Side-chain replacements in a minibinder against a DUF2508 domain-containing protein

The target is a DUF2508 domain-containing protein, with the sequence: MFFRKRGKLRKEESDRLLRSIESMKERLDNEKHYVSHSVDPSDDVLARMRATESAYTFLLREARTQKMRQNKLVR

The starting design is a 73-residue minibinder: MSRDELAEMVERAVTAPDAVEAVIDILRAYYYGDGPPEFGRSLLAVGEAILRAAGETSEEVERLMRQVRERVQ

A model of the two together, with the target as the first chain:
């Protein structure tokens, strides 16, 4: 059963960032698992994992930055 | 362009069929949106990793990378 939260546009924007982070984390975990069970992973596989990790790190930083900017405005 | 929109573009760029075009779109949105320098440095790092994974580049994406890099120095 799917639920839509109408009239909560700001919450929907926050939820989208969190879903992006969760999706990227799941992808990164899957890629790390594949690499850790590979005897000699190719350069292509390693480069893919590094790109996924870079995107994940970026999304985490963005979430922290938005929270810190709001906290600074309260000061 | 909002920071949330750029974040979504980054997520999609990881699996984009045309990595060069995806990175160009991200860098152009950042550069002409006049975002803060720490955001630009993060985008450069992720853009470089995406291009390396694709094994592709172009004159345009290299030019935009230089422009963003100079701005965030």
């Amino acid at each position: 059963m799917f639920f839509r939260k109408r009239g909560k546009l700001r919450k929907e924007e926050s939820d989208r960032l969190l879903r992006s982070i969760e999706s990227m984390k799941e992808r990164l975990d899957n890629e790390k698992h594949y690499v850790s069970h590979s005897v000699d992973p190719s350069d292509d596989v390693l480069a893919r994992m590094r790109a996924t990790e870079s995107a994940y790190t970026f999304l985490l930083r963005e979430a922290r930055t938005q929270k810190m900017r709001q906290n600074k405005l309260v000061r | 362009m909002s920071r949330d929109e750029l974040a979504e573009m980054v997520e999609r760029a990881v699996t984009a069929p045309d990595a060069v075009e995806a990175v160009i779109d991200i860098l152009r949105a950042y550069y002409y949106g006049d975002g803060p320098p720490e955001f630009g440095r993060s985008l450069l790092a992720v853009g470089e990793a995406i291009l390396r994974a694709a094994g592709e580049t172009s004159e345009e994406v290299e030019r935009l990378m230089r422009q963003v890099r100079e701005r965030v120095q």

All structures and outcomes here are computed predictions, not measurements.

The first mutant combines E11W and R52L. In the starting design, binder E11 in helix 1 hydrogen-bonds to target S20 and rests against S20 and M24, while binder R52 in helix 3 only grazes target A47. The mutant's predicted affinity for the target falls sharply, and the starting design remains the parent. No reliable complex is modelled. Trading a hydrogen-bonding glutamate for a bulky indole is a plausible cause, but the two replacements cannot be judged separately.

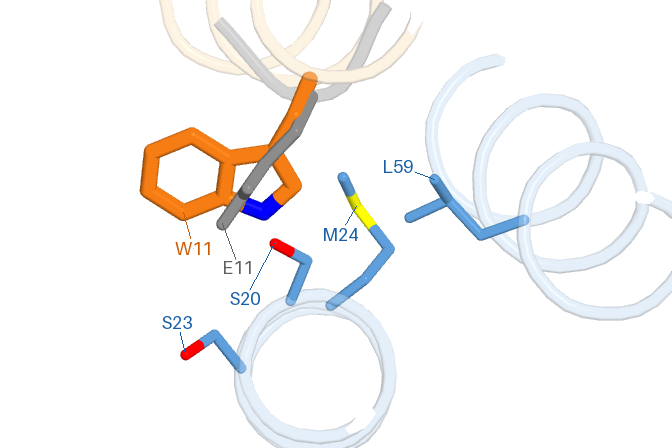
E11W beside target S20, S23, M24 and L59, with the old side chain in gray, the new one in orange and target residues in blue. Dashes in these pictures mark polar contacts in a single prediction; the text follows the consensus of the predictions, so the two can differ.

A45T replaces a helix 3 alanine that lies just within reach of target S54. Per the model, it probably lowers affinity a great deal, and the parent stays. The binding arrangement becomes uncertain. A branched threonine is larger and less suited to a helix than alanine, but so faint a contact does not explain the loss.

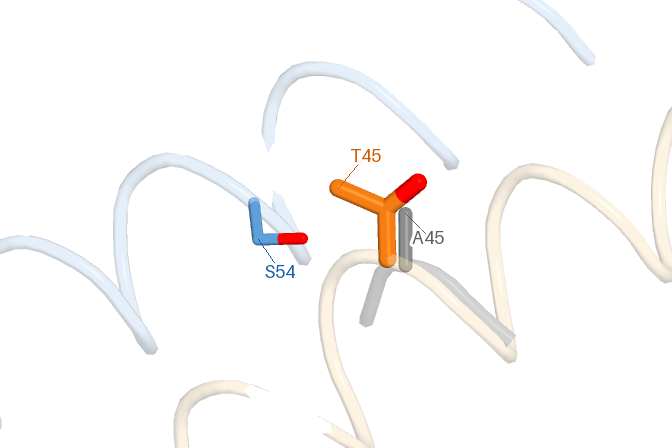
A45T near target S54, with the mutant laid onto the parent's pose.

D4T changes a helix 1 aspartate that hydrogen-bonds to target Q66 and sits near the similarly charged target E13. The binder with D4T is predicted to be a much stronger hit than the parent, and takes its place. T4 keeps the bond to target Q66 and also leans on target R16. The likely benefit is that a neutral hydroxyl can still hydrogen-bond without being repelled by the nearby glutamate.

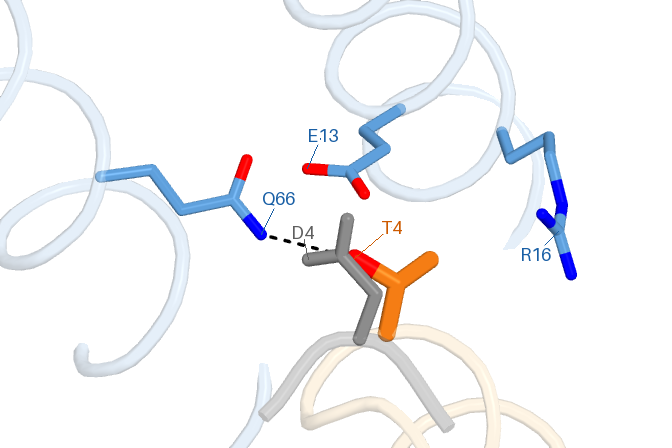
D4T with target E13, R16 and Q66.

The next mutant pairs F39R with A45T, both in helix 3. Binder F39 lies against target F58 and E62, and binder A45 brushes target S54. The short version for this pair is better predicted binding, so both replacements join D4T in the parent.

R39 forms a salt bridge with target E62, while T45 still only brushes S54. Binder R3 gains a hydrogen bond to the target E62 backbone and settles against T65 and Q66. In exchange, binder T4 loses its bond to target Q66, and binder S42 loses its packing on target F58 and its bond to R61. Charge pairing at E62 may drive the gain, though neither replacement is isolated here. The earlier harm from A45T evidently depends on the surrounding sequence or is outweighed in this one.

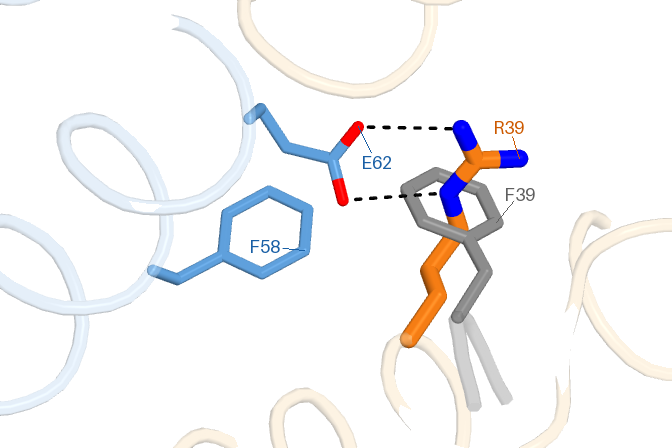
F39R with target F58 and E62.

V14D alters a helix 1 valine that nestles against target M24 and T52 and makes a backbone hydrogen bond to target R48. Against the target, V14D makes for a far worse binder in the prediction, and it is dropped. The model cannot place this mutant with confidence. A carboxylate here would probably have to shed water while giving up the valine's nonpolar packing, a cost the nearby target arginines apparently do not repay.

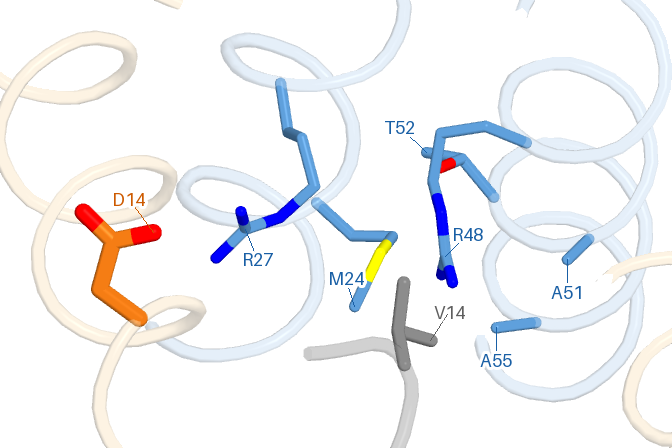
V14D laid onto the parent's pose, among target M24, R27, R48, A51, T52 and A55.

R39Y exchanges the binder arginine that pairs with target E62 for a tyrosine. With R39Y, predicted binding weakens, and the parent keeps R39. Y39 lies against target F58, and binder T4 and S42 recover their earlier contacts, while binder R3 loses its bond to the target E62 backbone and its packing on T65 and Q66. Since T45 is present in both designs, this comparison favors arginine over tyrosine directly, perhaps through the salt bridge and the way it seats the binder.

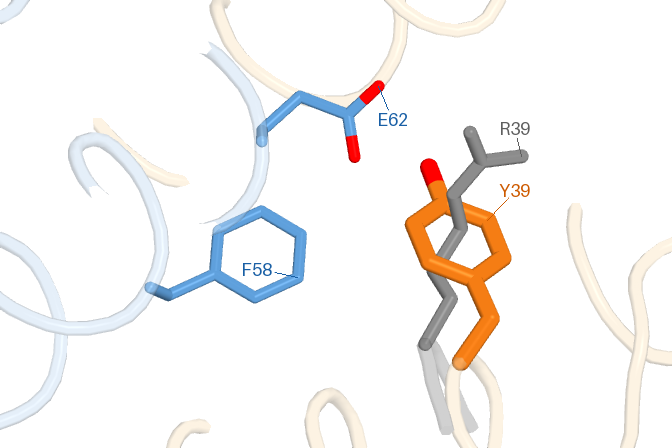
R39Y with target F58 and E62.

T15W enlarges a helix 1 threonine that, in this parent, only skims target R27 and R48. The mutant's computed affinity for the target is maintained, and the parent is unchanged. W15 spreads across target M24, R27, R48 and T52, while binder R3 loses its bond to the target E62 backbone. The added surface brings no clear return, possibly because this position lies at the rim of the interface.

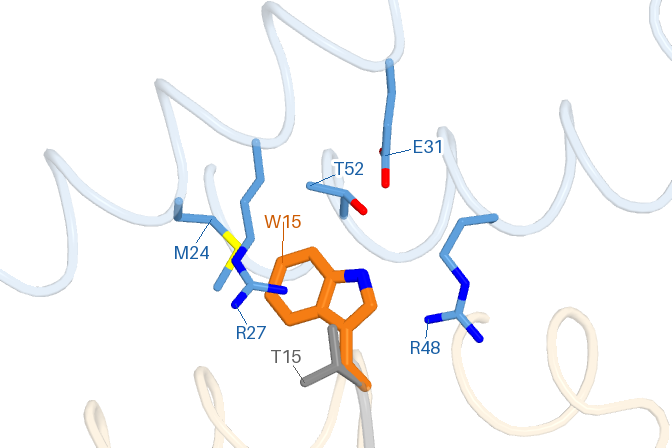
T15W with target M24, R27, E31, R48 and T52.

E5D shortens a helix 1 glutamate that has marginal contact with target R16. Per the model, E5D probably does not alter affinity, and it is not carried forward. D5 forms a salt bridge with target R16 and binder R39 adds packing on target E62, but binder R3 loses its bond to that residue's backbone. Target R16 already pairs with binder E8, so another acidic partner may add little.

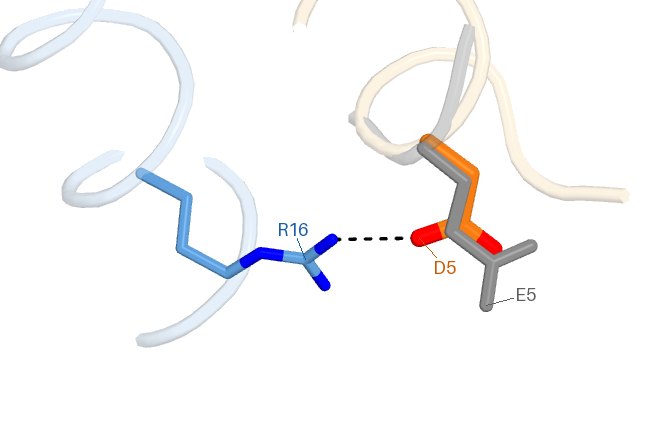
E5D with target R16.

T15Q puts a longer polar side chain on the binder position that skims target R27 and R48. The binder with T15Q is modelled as a hit comparable to the parent, which keeps T15. Q15 lies along target R27. Threonine, tryptophan and glutamine all fare alike, suggesting that this position has room to spare and contributes little.

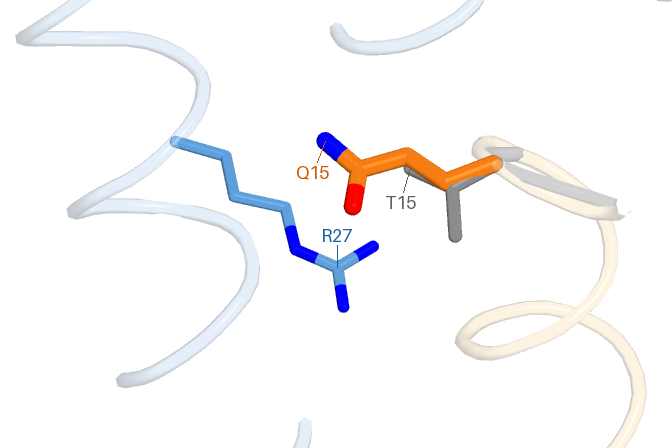
T15Q with target R27.

L43Y replaces a helix 3 leucine that sits against target F58. In short, the prediction for L43Y is much worse binding, and the leucine stays. No dependable bound structure emerges. Tyrosine is longer and more rigid than leucine and ends in a polar hydroxyl, so it may not fit the space beside the target's ring.

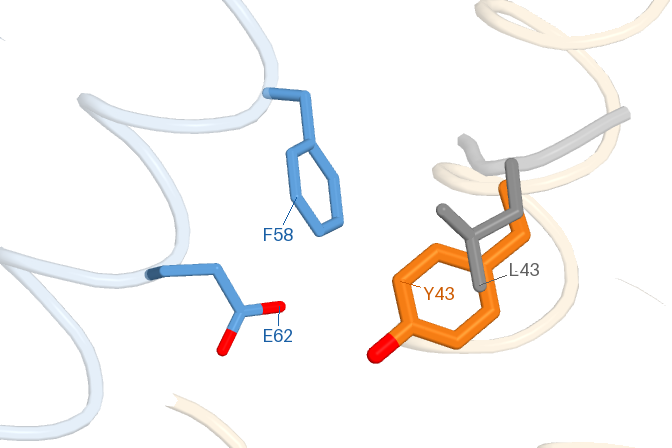
L43Y with target F58 and E62.

V10K places a lysine where a helix 1 valine meets target A55 and F58. Against the target, V10K is expected to make for a far worse binder, and it is set aside. The model settles on no convincing complex. The valine's partners are both nonpolar, so the likely problem is a long, charged side chain in a patch that offers it neither water nor a countercharge.

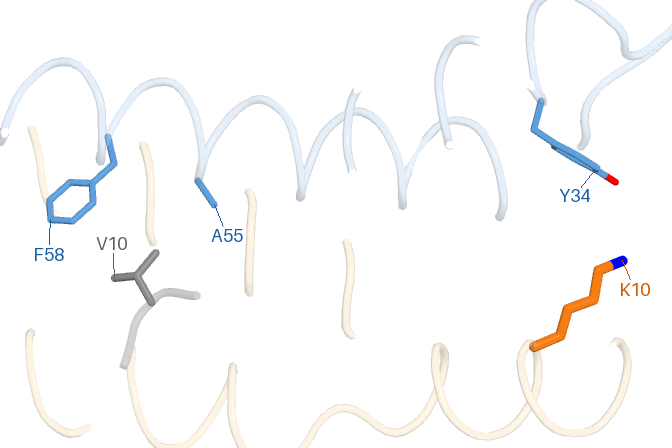
V10K laid onto the parent's pose, with target Y34, A55 and F58.

R3V removes a helix 1 arginine that forms a salt bridge with target E62, hydrogen-bonds to its backbone and lies along target E62, T65 and Q66. With R3V, modelled binding holds steady, and the parent retains R3. V3 keeps only the packing on target E62. The arginine therefore seems less important than its contacts imply, perhaps because polar interactions near a chain end are flexible and compete with water.

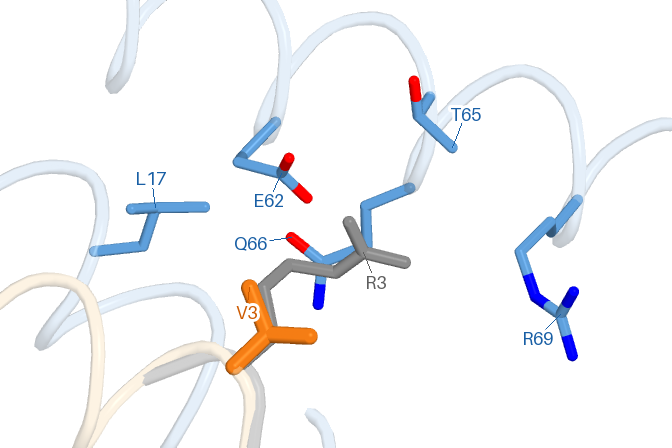
R3V with target L17, E62, T65, Q66 and R69.

Another mutant combines T4D and S42Y. Binder T4 hydrogen-bonds to the backbone of target E13 and rests on target R16, while binder S42 in helix 3 lightly contacts target F58 and R61. The mutant's predicted affinity drops steeply, and neither replacement is kept. Its placement on the target is uncertain. T4D undoes an earlier large gain and presumably restores the repulsion from target E13. The tyrosine may also crowd the interface, but its share is unknown.

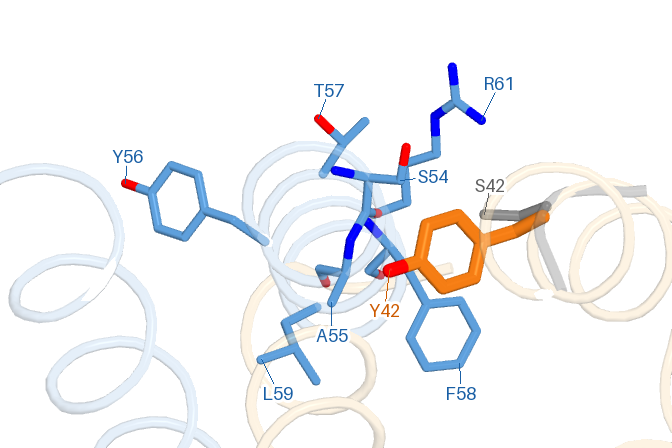
S42Y laid onto the parent's pose, with target residues including S54, F58 and R61.

A49G removes the methyl group with which this helix 3 position meets target A51. Per the model, it probably leaves affinity as it is, and the parent keeps alanine. G49 makes only glancing contact with target A47 and A51. The methyl's packing appears to be worth little, and the helix seems to tolerate a glycine here.

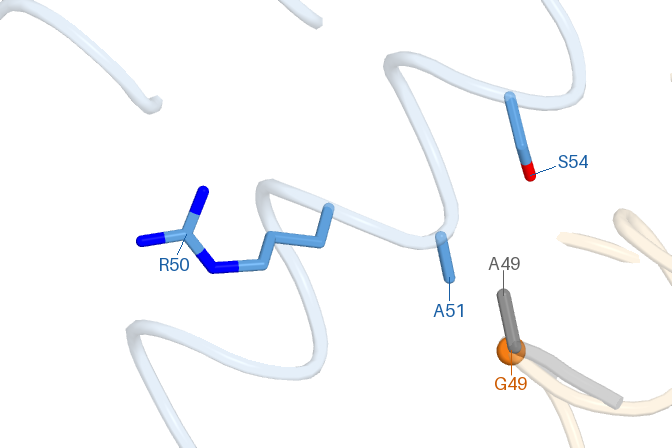
A49G with target R50, A51 and S54.

L6V and R39H come together. Binder L6 in helix 1 touches target F58, and binder R39 pairs with target E62. The binder with both is a comparable hit to the parent in the prediction, and does not replace it. V6 has no consistent target contact, and H39 lies against target F58. Binder T4 regains its bond to target Q66, and binder S42 and V46 pick up packing on target F58 and A55 respectively, while binder R3 loses contacts with target E62 and T65. These changes may offset one another. At least alongside V6, the salt bridge from position 39 is dispensable.

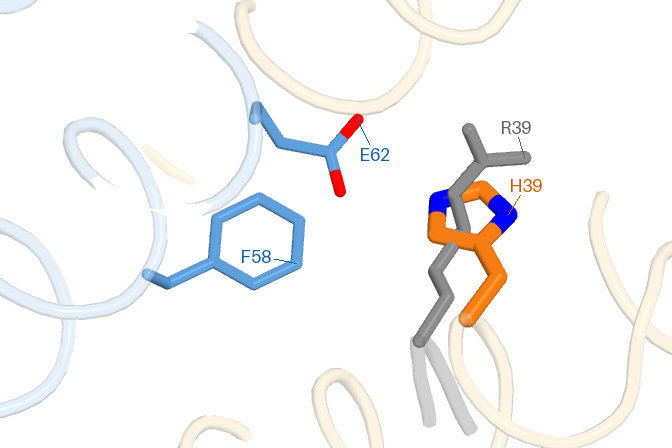
R39H with target F58 and E62.

S42K lengthens the binder serine that lightly contacts target F58 and R61. The short version for S42K is far worse predicted binding, so the serine stays. The binder shifts on the target, and K42 finds no stable partner. Binder V46 gains contact with target F58, but binder L6 leaves that ring, binder A53 leaves target R48, and binder R3 loses its bond to the target E62 backbone. Lysine's length, or its positive charge near target R61, probably pushes the binder out of position.

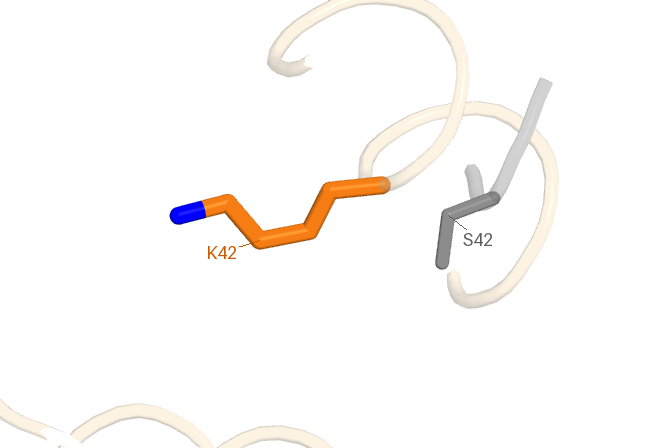
S42K, with the parent laid onto the mutant's pose and no target residue near enough to be drawn.

L43F puts a phenyl ring in place of the binder leucine beside target F58. Against the target, L43F makes for a much worse binder as modelled, and it is not kept. F43 still contacts target F58, but binder L6 no longer does, and binder R3 loses its bond to the target E62 backbone. Because phenylalanine and tyrosine both fare badly, the ring's size and shape are a likelier cause than tyrosine's hydroxyl.

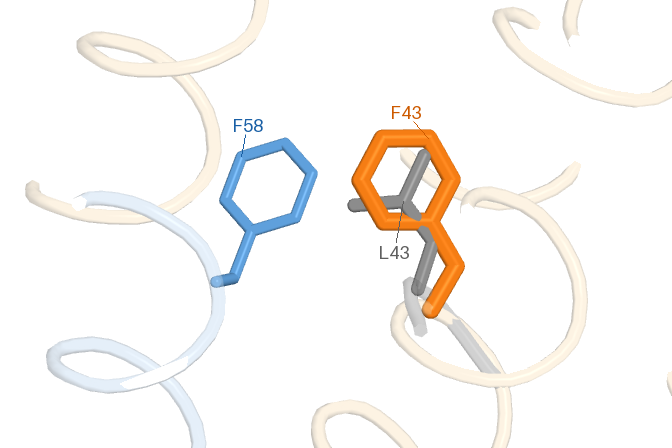
L43F with target F58.

A49L enlarges the binder alanine that faces target A51. With A49L, predicted binding weakens greatly, and the parent stands. L49 loses the packing on target A51 and only grazes R50 and S54, and binder R3 again loses its bond to the target E62 backbone. Given that glycine is tolerated, the helices probably approach too closely here to admit a leucine.

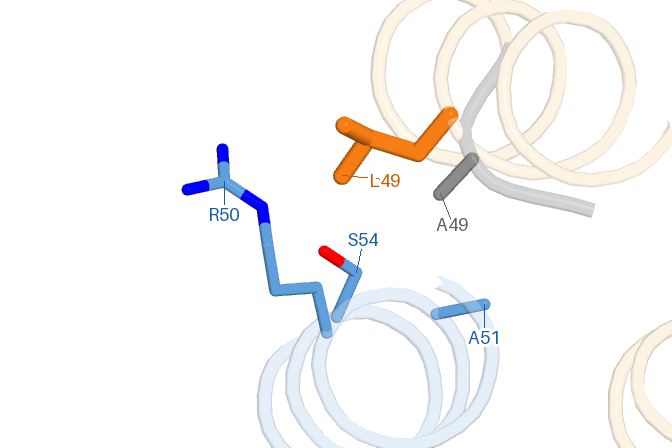
A49L with target R50, A51 and S54.

The best design of the series carries D4T, F39R and A45T, ranks far above the start, and has a confidently predicted interface: MSRTELAEMVERAVTAPDAVEAVIDILRAYYYGDGPPERGRSLLTVGEAILRAAGETSEEVERLMRQVRERVQ

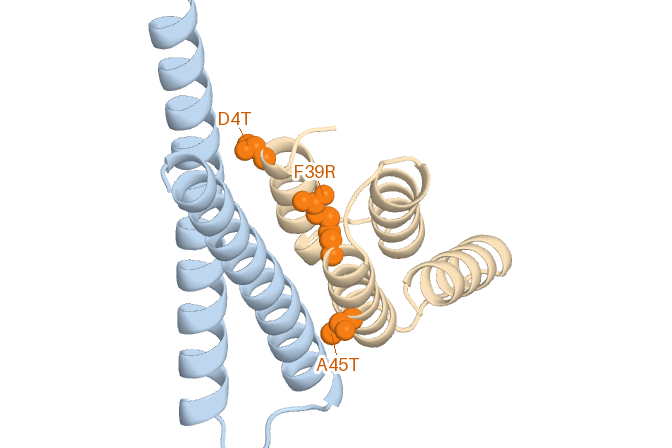
The whole final complex, with the target in pale blue, the binder in pale orange and the side chains that differ from the start as orange spheres.

The predictions favor a binder whose helices 1 and 3 present compact nonpolar side chains to this target: V10 against target A55 and F58, V14 against target M24 and T52, and L43 against target F58. They disfavor lysine at binder position 10, aspartate at 14 and aromatic rings at 43. Small residues suit the rest of the tested helix 3 face, with serine preferred to lysine at 42, and alanine or glycine to leucine at 49. Threonine at 45 has no demonstrated benefit of its own and is strongly disfavored in the starting sequence.

Around that core, the predictions favor neutral threonine over aspartate at binder position 4, near target E13, which is the clearest gain from a single replacement. At binder position 39, near target E62, arginine is preferred to tyrosine, although histidine serves when paired with L6V. Binder E11, which hydrogen-bonds to target S20 and S23, is prudent to keep, though it is changed only in a double mutant. Binder positions 3, 5 and 15 tolerate the replacements tried, and adding or removing contacts there makes little difference. Predicted binding depends more on keeping the core nonpolar and uncrowded, and on keeping negative charge away from target E13.